The target is a CYTH domain-containing protein from an unclassified Ruminococcus.

Target sequence: MPVPMEIERKYLIECPTPEQLANLPEPDATEITQTYLKQETKDFGRRIRKRGSDSKGWEYTYTQKKTVGFGERIELEKNITAEQYQELLKEAEPALHTIQKVRYCFTYKGQFFEMDIYAFSDTLATLEIELPSIDTPVRLPDFLHIIADVTGKKGYSNFALSKRLSFPENH

Starting binder sequence: ETALERLVALAREYLEELGLEIVDEPVYYREGSVRLSVKVRPVGSDDPSRFKVIRFSNDGDDDDLWDDDDDSDDEDWLVLPQ

Structure prediction before any mutation:
Amino acid sequence: MPVPMEIERKYLIECPTPEQLANLPEPDATEITQTYLKQETKDFGRRIRKRGSDSKGWEYTYTQKKTVGFGERIELEKNITAEQYQELLKEAEPALHTIQKVRYCFTYKGQFFEMDIYAFSDTLATLEIELPSIDTPVRLPDFLHIIADVTGKKGYSNFALSKRLSFPENH
Amino acid sequence: ETALERLVALAREYLEELGLEIVDEPVYYREGSVRLSVKVRPVGSDDPSRFKVIRFSNDGDDDDLWDDDDDSDDEDWLVLPQ
Repeated sequence: MPVPMEIERKYLIECPTPEQLANLPEPDATEITQTYLKQETKDFGRRIRKRGSDSKGWEYTYTQKKTVGFGERIELEKNITAEQYQELLKEAEPALHTIQKVRYCFTYKGQFFEMDIYAFSDTLATLEIELPSIDTPVRLPDFLHIIADVTGKKGYSNFALSKRLSFPENH
Repeated sequence: ETALERLVALAREYLEELGLEIVDEPVYYREGSVRLSVKVRPVGSDDPSRFKVIRFSNDGDDDDLWDDDDDSDDEDWLVLPQ
């Protein structure tokens, strides 16, 4: 039997100041670069991701997604080499921008948070939390400036951001 | 039949056709749509470099392929064993 994963909530926040970053409890920082590749049909897409840091080393992944009949989709993800990653970059979709961000992972009051700071924005960032259930109260860090709960709202995915490198103006 | 039961059936058929077998306990997400994740290997293979993650979802046809592309962490089993 499959087991359920935790539920995610997503918040738009003001980009943290250096003092606010220093207040993160034992953060784990990871650099992420994500590039969508040319898509010949609406039913098959590819993307690549580079993740890590100079001190931790780098990992590269390839993801493809295919729509099969009846609205169902199959996504395959695998590790690739740095050489394969470089070759695939030549197939980047010219209408989309590569997303670059640093992800800070930390635990605050027993809850696990992921804070993403995007290279394209000096003013806005995102904060995600994993919760065991929809009813679990979120204990948001009081040293961060939360603007809005954007869970499930359009415009905040990596793909949406790759179109224009900006967050939605409202919400 | 629930949406999760449909995805399990799809996964079973797809993996059987491709000669793949599940390595770890499957996991699923329910955030707007149902998604089922399986870590797989070619049947009978112990070579970790051939392990892959396959995800099955039932999220409707009319959205862009990547509308649900998320900011979630990669799952731990994508890190290759030594």

All structures and outcomes below are predictions from computer models, and none has been checked by experiment.

## Design 1

The combination p.Tyr14Ile/p.Asp61Met/p.Asp64Ala is predicted to diminish binding sharply relative to the parent, the best design so far (here, the starting binder). In the parent, helix residue Tyr14 rests on target Ile74, and loop residue Asp61 grazes target Phe70 and Gly71. Binder Asp64 lies against target Phe159 and forms a salt bridge with Lys163, which alanine cannot do. The mutant has no reliable docked position, so its contacts cannot single out a cause.

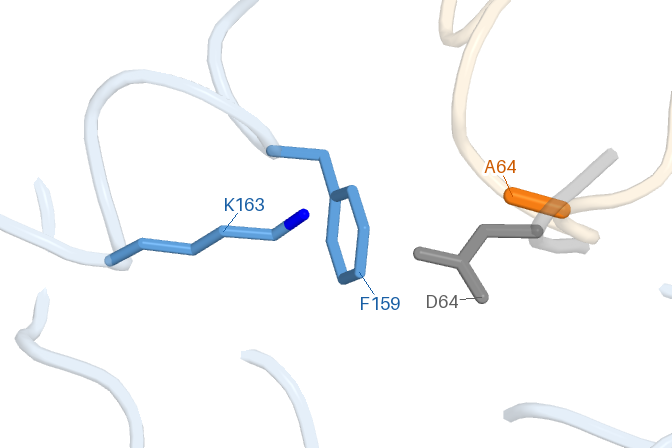
Binder p.Asp64Ala beside target Phe159 and Lys163, with the old side chain gray, the new one orange and target residues blue. Only one of the repeated predictions is pictured each time, with dashes for its possible hydrogen bonds; the description keeps to bonds found in a majority of the models.

## Design 2

The loop mutation p.Glu31His is predicted to diminish binding. Histidine replaces an awkward pairing of negative charges with a hydrogen bond and packing against target Glu8, which looks favorable locally. Elsewhere, binder Trp66 loses touch with target Thr63, but the contacts do not clearly explain the result.

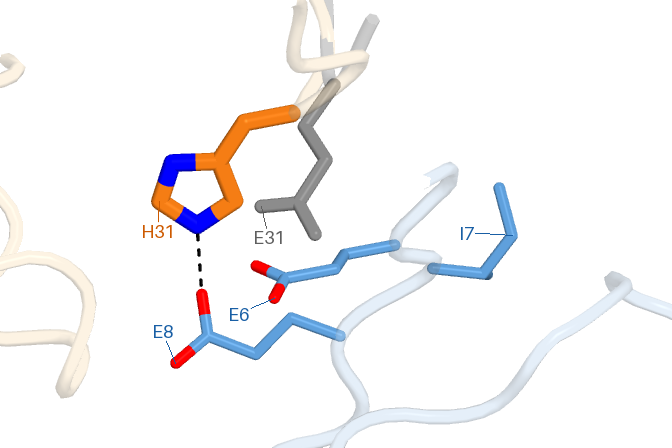
Binder p.Glu31His with target Glu6, Ile7 and Glu8.

## Design 3

With p.Asp67Arg, predicted binding is greatly diminished. Binder Asp67, in a long acidic loop, only skims target Ser157 and Phe159. Arginine adds a backbone hydrogen bond to Ser157, but neighboring binder Asp68 loses its salt bridge to target Lys65. Reversing a charge may unsettle a loop that faces many basic target side chains.

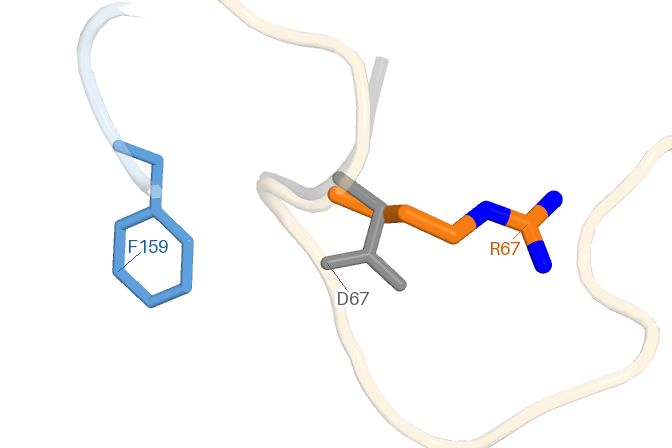
Binder p.Asp67Arg near target Phe159.

## Design 4

Together, p.Val27Tyr/p.Leu36Ile/p.Arg55Lys are predicted to diminish binding severely. In the binder's first strand, Val27 sits against target Val3, whereas tyrosine merely brushes Pro4. Binder position 36 makes no lasting contact in either form. In the third strand, Arg55 bridges target Glu75 and Glu77, while lysine keeps only Glu75. Arginine's broad charged group probably spans these acids better, though its share of the loss is not isolated.

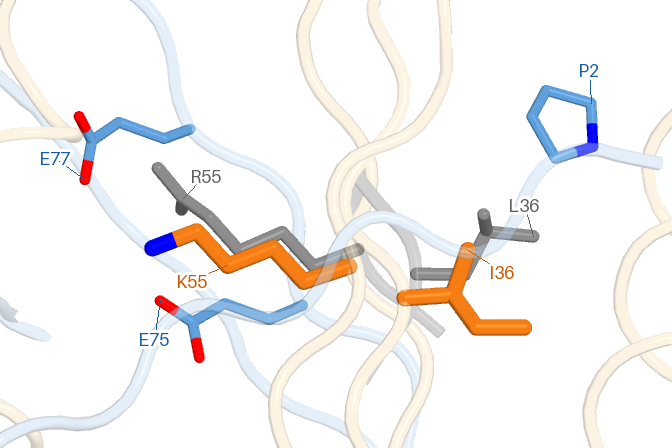
Binder p.Arg55Lys and p.Leu36Ile, with target Pro2, Glu75 and Glu77.

## Design 5

Predicted binding is essentially unchanged by p.Asp71Glu. Binder Asp71 forms salt bridges with target Lys10 and Lys101 but also lies near the acidic Asp116 and Glu128. The longer glutamate gives up both the attractions and the repulsions, while staying hydrogen-bonded to target Arg103 and Asn158. Losses and gains may cancel in this mixed-charge site.

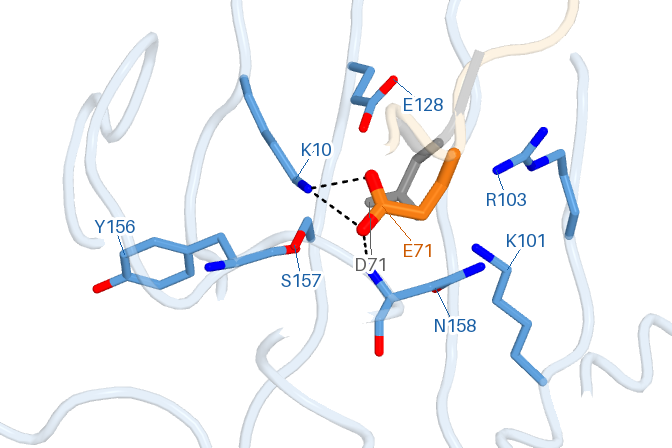
Binder p.Asp71Glu among target Lys10, Lys101, Arg103, Glu128 and Asn158.

## Design 6

The set p.Tyr28Ala/p.Tyr29Gly/p.Asp74Glu is predicted to diminish binding drastically. In the parent's first strand, Tyr28 covers target Pro2 and Val3, and Tyr29 lightly touches Met5. Binder Asp74, in the second helix, sits near the like-charged target Glu77. No dependable complex emerges for the mutant. Glycine often destabilizes a strand, but any of these mutations could contribute.

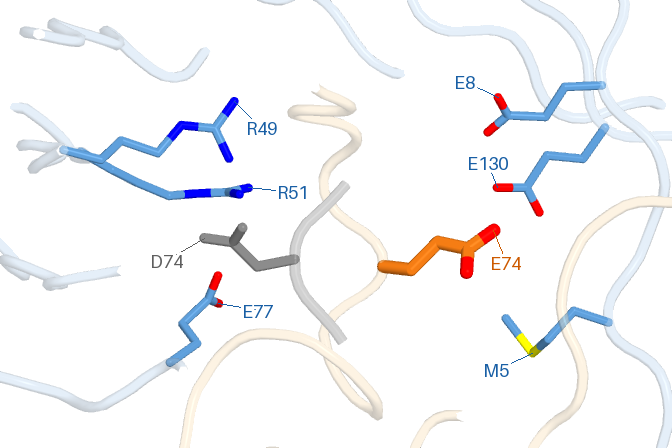
Binder p.Asp74Glu, overlaid on the parent's pose, with target Arg49, Arg51, Glu77 and Glu130.

## Design 7

On its own, p.Asp68Tyr is predicted to diminish binding steeply. The binder's loop aspartate forms a salt bridge with target Lys65, which the neutral ring hardly reaches. Binder Asp59 picks up that lysine instead, and binder Leu10 loses contact with target Glu72. Position 68 seems to need its charge, and a bridge from elsewhere apparently does not compensate.

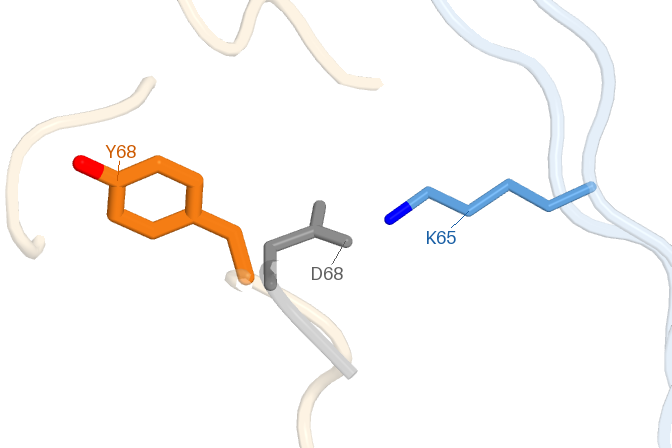
Binder p.Asp68Tyr beside target Lys65.

## Design 8

Here p.Tyr28Met is predicted to diminish binding. The binder's tyrosine lies across target Pro2 and Val3, while methionine retains only Val3. With the strand in this arrangement, a flexible chain may cover the target's N-terminus less well than a ring.

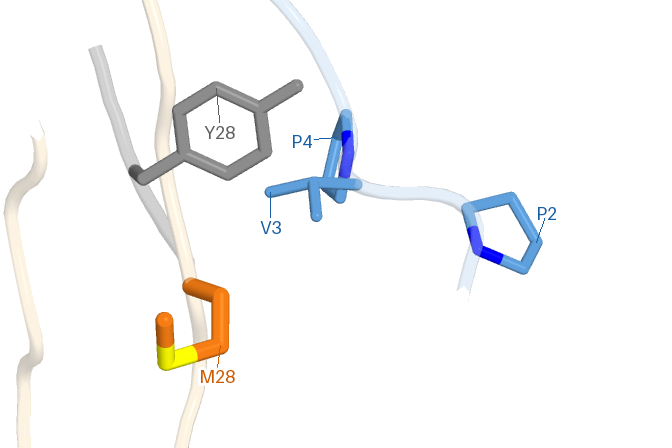
Binder p.Tyr28Met with target Pro2, Val3 and Pro4.

## Design 9

The combination p.Pro26His/p.Tyr28Ala/p.Val53Ile is predicted to boost binding, and this design becomes the parent. Binder Pro26 only grazes the target's N-terminus, whereas histidine hydrogen-bonds to target Glu6. Binder Ala28 also meets Glu6, leaving Pro2 and Val3. The unchanged binder Tyr29 now rests on Val3 and pairs its backbone with Glu6. In the third strand, binder Ile53 keeps valine's backbone bond to target Glu77 and adds packing.

The first strand appears to have found a new alignment that no longer needs a ring at position 28. No single mutation can take the credit. Ala28 also occurs in design 6, so its value may depend on its neighbors, including Tyr29.

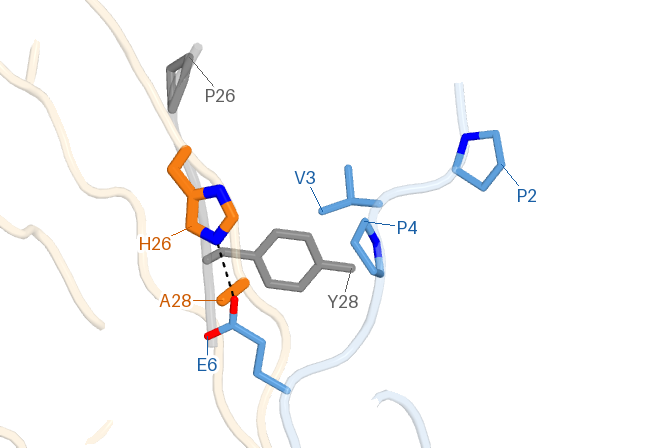
Binder p.Tyr28Ala and p.Pro26His with target Pro2, Val3, Pro4 and Glu6.

## Design 10

Enlarging a third-strand ring with p.Phe56Trp is predicted to diminish binding. Either ring contacts target Ile74, but with tryptophan, binder Leu10 loses its packing against target Val68 and Ile74. The bulkier side chain may crowd the first helix off this hydrophobic patch, outweighing a new salt bridge from binder Asp74 to target Arg49.

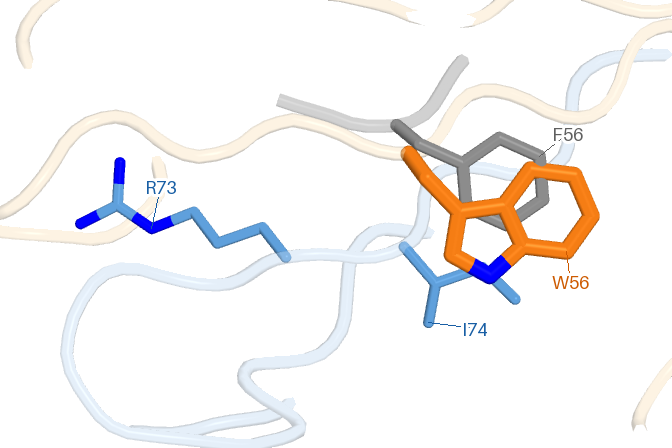
Binder p.Phe56Trp beside target Arg73 and Ile74.

## Design 11

The loop mutation p.Ser72Asn leaves predicted binding about where it was. Binder Ser72 has only glancing contact with target Arg103 and Glu114, and asparagine just skims Arg103. Exchanging small polar residues probably matters little at such a loosely engaged position.

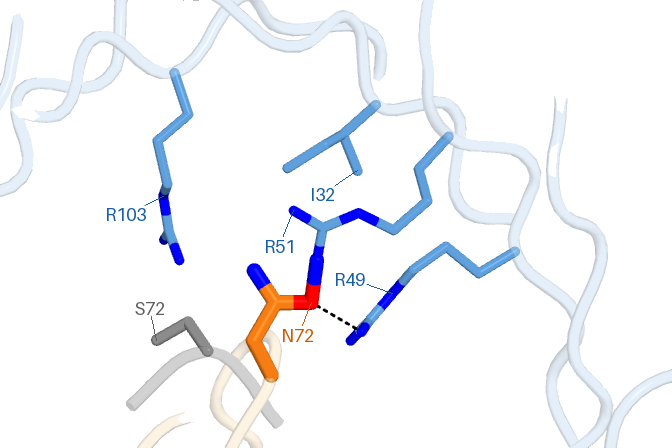
Binder p.Ser72Asn, with the parent overlaid on the new pose, near target Arg49, Arg51 and Arg103.

## Design 12

Binding is predicted to diminish with p.Ile54Tyr/p.Ser57Asp/p.Leu65Tyr. In the binder's third strand, Tyr54 extends isoleucine's contact from target Leu76 to Ile74 as well, and Asp57 adds packing to serine's backbone bond with target Arg73. In the loop, however, Tyr65 loses leucine's backbone bonds to target Lys65 and Arg73, along with its packing on Arg73. The salt bridge from binder Asp68 to target Lys65 also disappears. A displaced loop is a plausible cause, though the mutations are not separated.

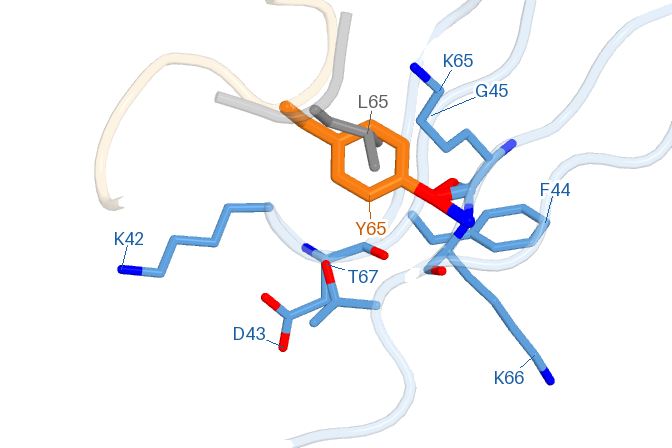
Binder p.Leu65Tyr with target Phe44, Gly45 and Lys65.

## Design 13

In the second helix, p.Asp76Ala is predicted to boost binding, and it is carried forward into the new parent. Neither side chain makes lasting contact with the target, so the effect is presumably indirect. Binder Arg30 gains a salt bridge to target Glu6, while binder Asp74 and Glu75 are no longer close to target Glu6 and Glu77, respectively. Alanine favors helices and removes a charge from a very acidic stretch, which may let the region settle with less repulsion.

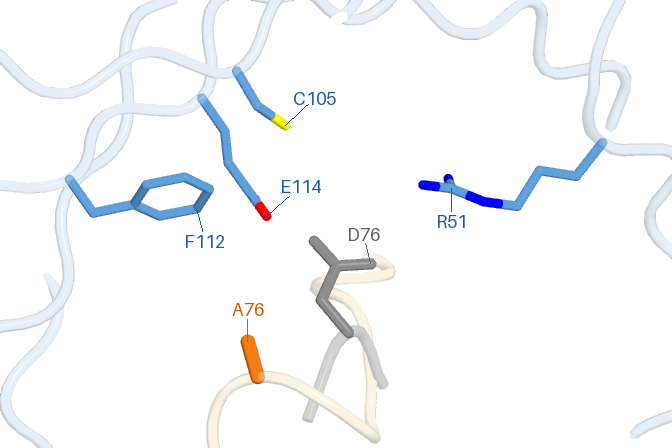
Binder p.Asp76Ala, with target Arg51, Cys105, Phe112 and Glu114.

## Design 14

Introducing p.Ser57Ile is predicted to diminish binding. Isoleucine keeps the strand's backbone bond to target Arg73 and adds packing on Glu75. Just beyond it, though, binder Gly60 loses its backbone pairing with target Gly71, and binder Leu65 no longer leans on Arg73. Extra bulk at the strand's end may disturb the loop that follows.

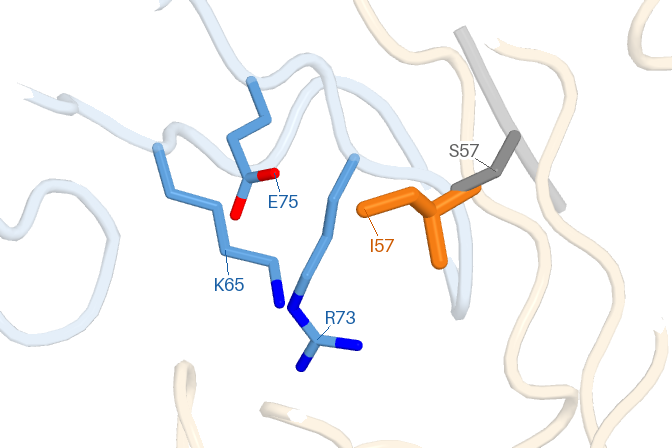
Binder p.Ser57Ile with target Lys65, Arg73 and Glu75.

## Design 15

With p.Ser57Ile/p.Asn58Val/p.Asp74Glu, predicted binding is heavily diminished. Binder Ile57 still bonds to the backbone of target Arg73, and Val58, like asparagine, only brushes target Gly71 and Glu72. Binder Glu74 leaves target Glu77 and grazes Glu114. The pairing of binder Gly60 with target Gly71 is lost again, as are the links from binder Arg30 to target Glu6 and from binder Leu65's backbone bond to target Arg73. The drop exceeds that of p.Ser57Ile alone, implicating one or both added mutations.

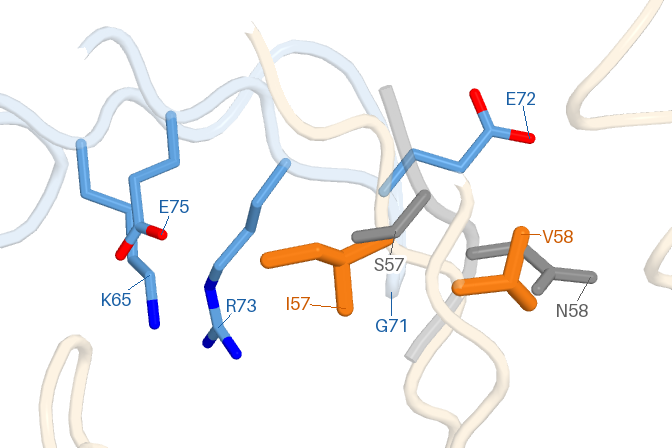
Binder p.Ser57Ile and p.Asn58Val with target Gly71, Glu72, Arg73 and Glu75.

## Design 16

Little change in binding is predicted for p.Asp69Glu. The longer loop residue keeps the salt bridge to target Arg47 and the hydrogen bond to Tyr36. It gives up bonds to target Gln34 and Asn158 but adds packing against Arg47. Retaining the acid seems to matter more than its exact length.

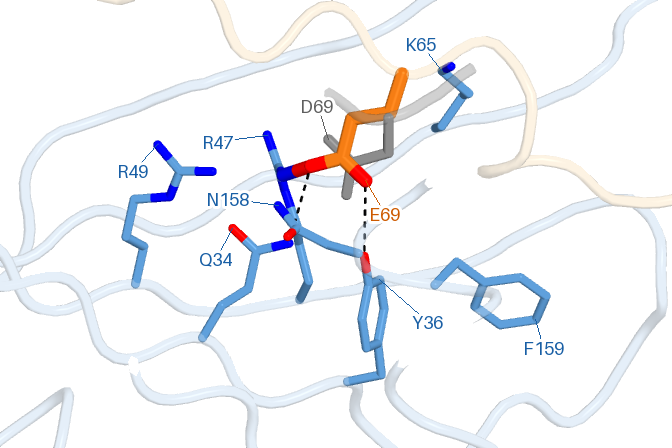
Binder p.Asp69Glu among target Gln34, Tyr36, Arg47 and Asn158.

## Design 17

Taken together, p.Lys52Phe/p.Ile54Val/p.Asp62Tyr are predicted to have no appreciable effect on binding. Binder Phe52 adds target Leu76 to lysine's contact with Lys78, while the shorter Val54 largely lets go of Leu76. In the loop, binder Tyr62 trades aspartate's backbone bond to target Arg73 for packing, as binder Leu65 stops packing there. Neighbors may be taking over one another's roles.

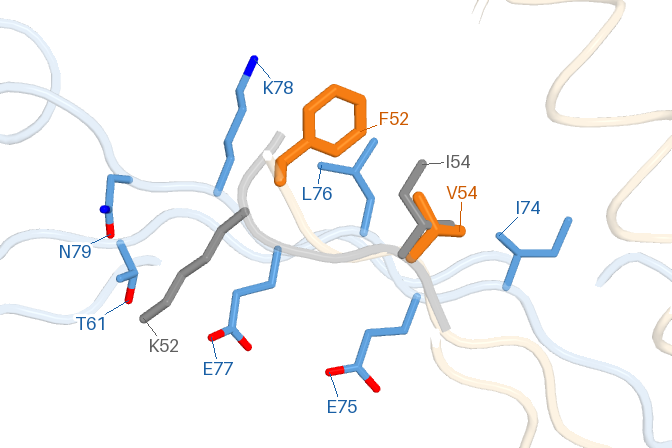
Binder p.Lys52Phe and p.Ile54Val along target Ile74, Leu76 and Lys78.

## What this target wants

The best design overall is design 13, which carries p.Pro26His/p.Tyr28Ala/p.Val53Ile/p.Asp76Ala. It is predicted to boost binding greatly over the starting binder, and its interface is modelled with confidence.

Final binder sequence: ETALERLVALAREYLEELGLEIVDEHVAYREGSVRLSVKVRPVGSDDPSRFKIIRFSNDGDDDDLWDDDDDSDDEAWLVLPQ

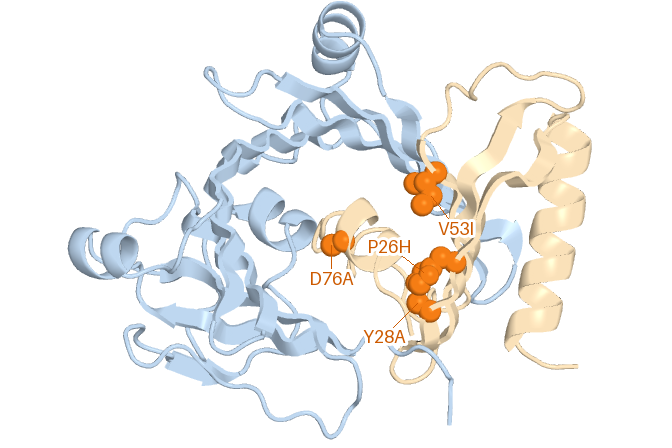
The final complex, with the target pale blue, the binder pale orange and side chains that differ from the start shown as orange spheres.

The predictions favor a binder strand, residues 53 to 57, that pairs its backbone with target Arg73, Glu75 and Glu77. Along it, they favor arginine at 55 for the target's glutamates, phenylalanine rather than tryptophan at 56, and a small serine at 57. Binder Leu10 and Tyr14 complete the hydrophobic cover over target Ile74. On the first strand, the favored arrangement has binder His26, Ala28 and Arg30 gathered around target Glu6, with Tyr29 pairing backbones beside them.

In the long loop, binder Leu65 and Trp66 provide the hydrophobic contacts, on target Phe44 and on Tyr36 and Phe159 respectively, although Trp66 is never varied. The predictions favor an acid at binder position 68 for target Lys65. They accept either aspartate or glutamate at 69 and 71, which face target Arg47 and Arg103. At binder position 76, off the interface, they prefer alanine to aspartate.

The predictions argue against arginine at binder position 67, tyrosine at 68, histidine at 31 and extra bulk at 56 or 57. A new contact at the mutated residue often comes with losses elsewhere, so the favored mutations are those that leave the strand pairing and the loop's hold largely intact.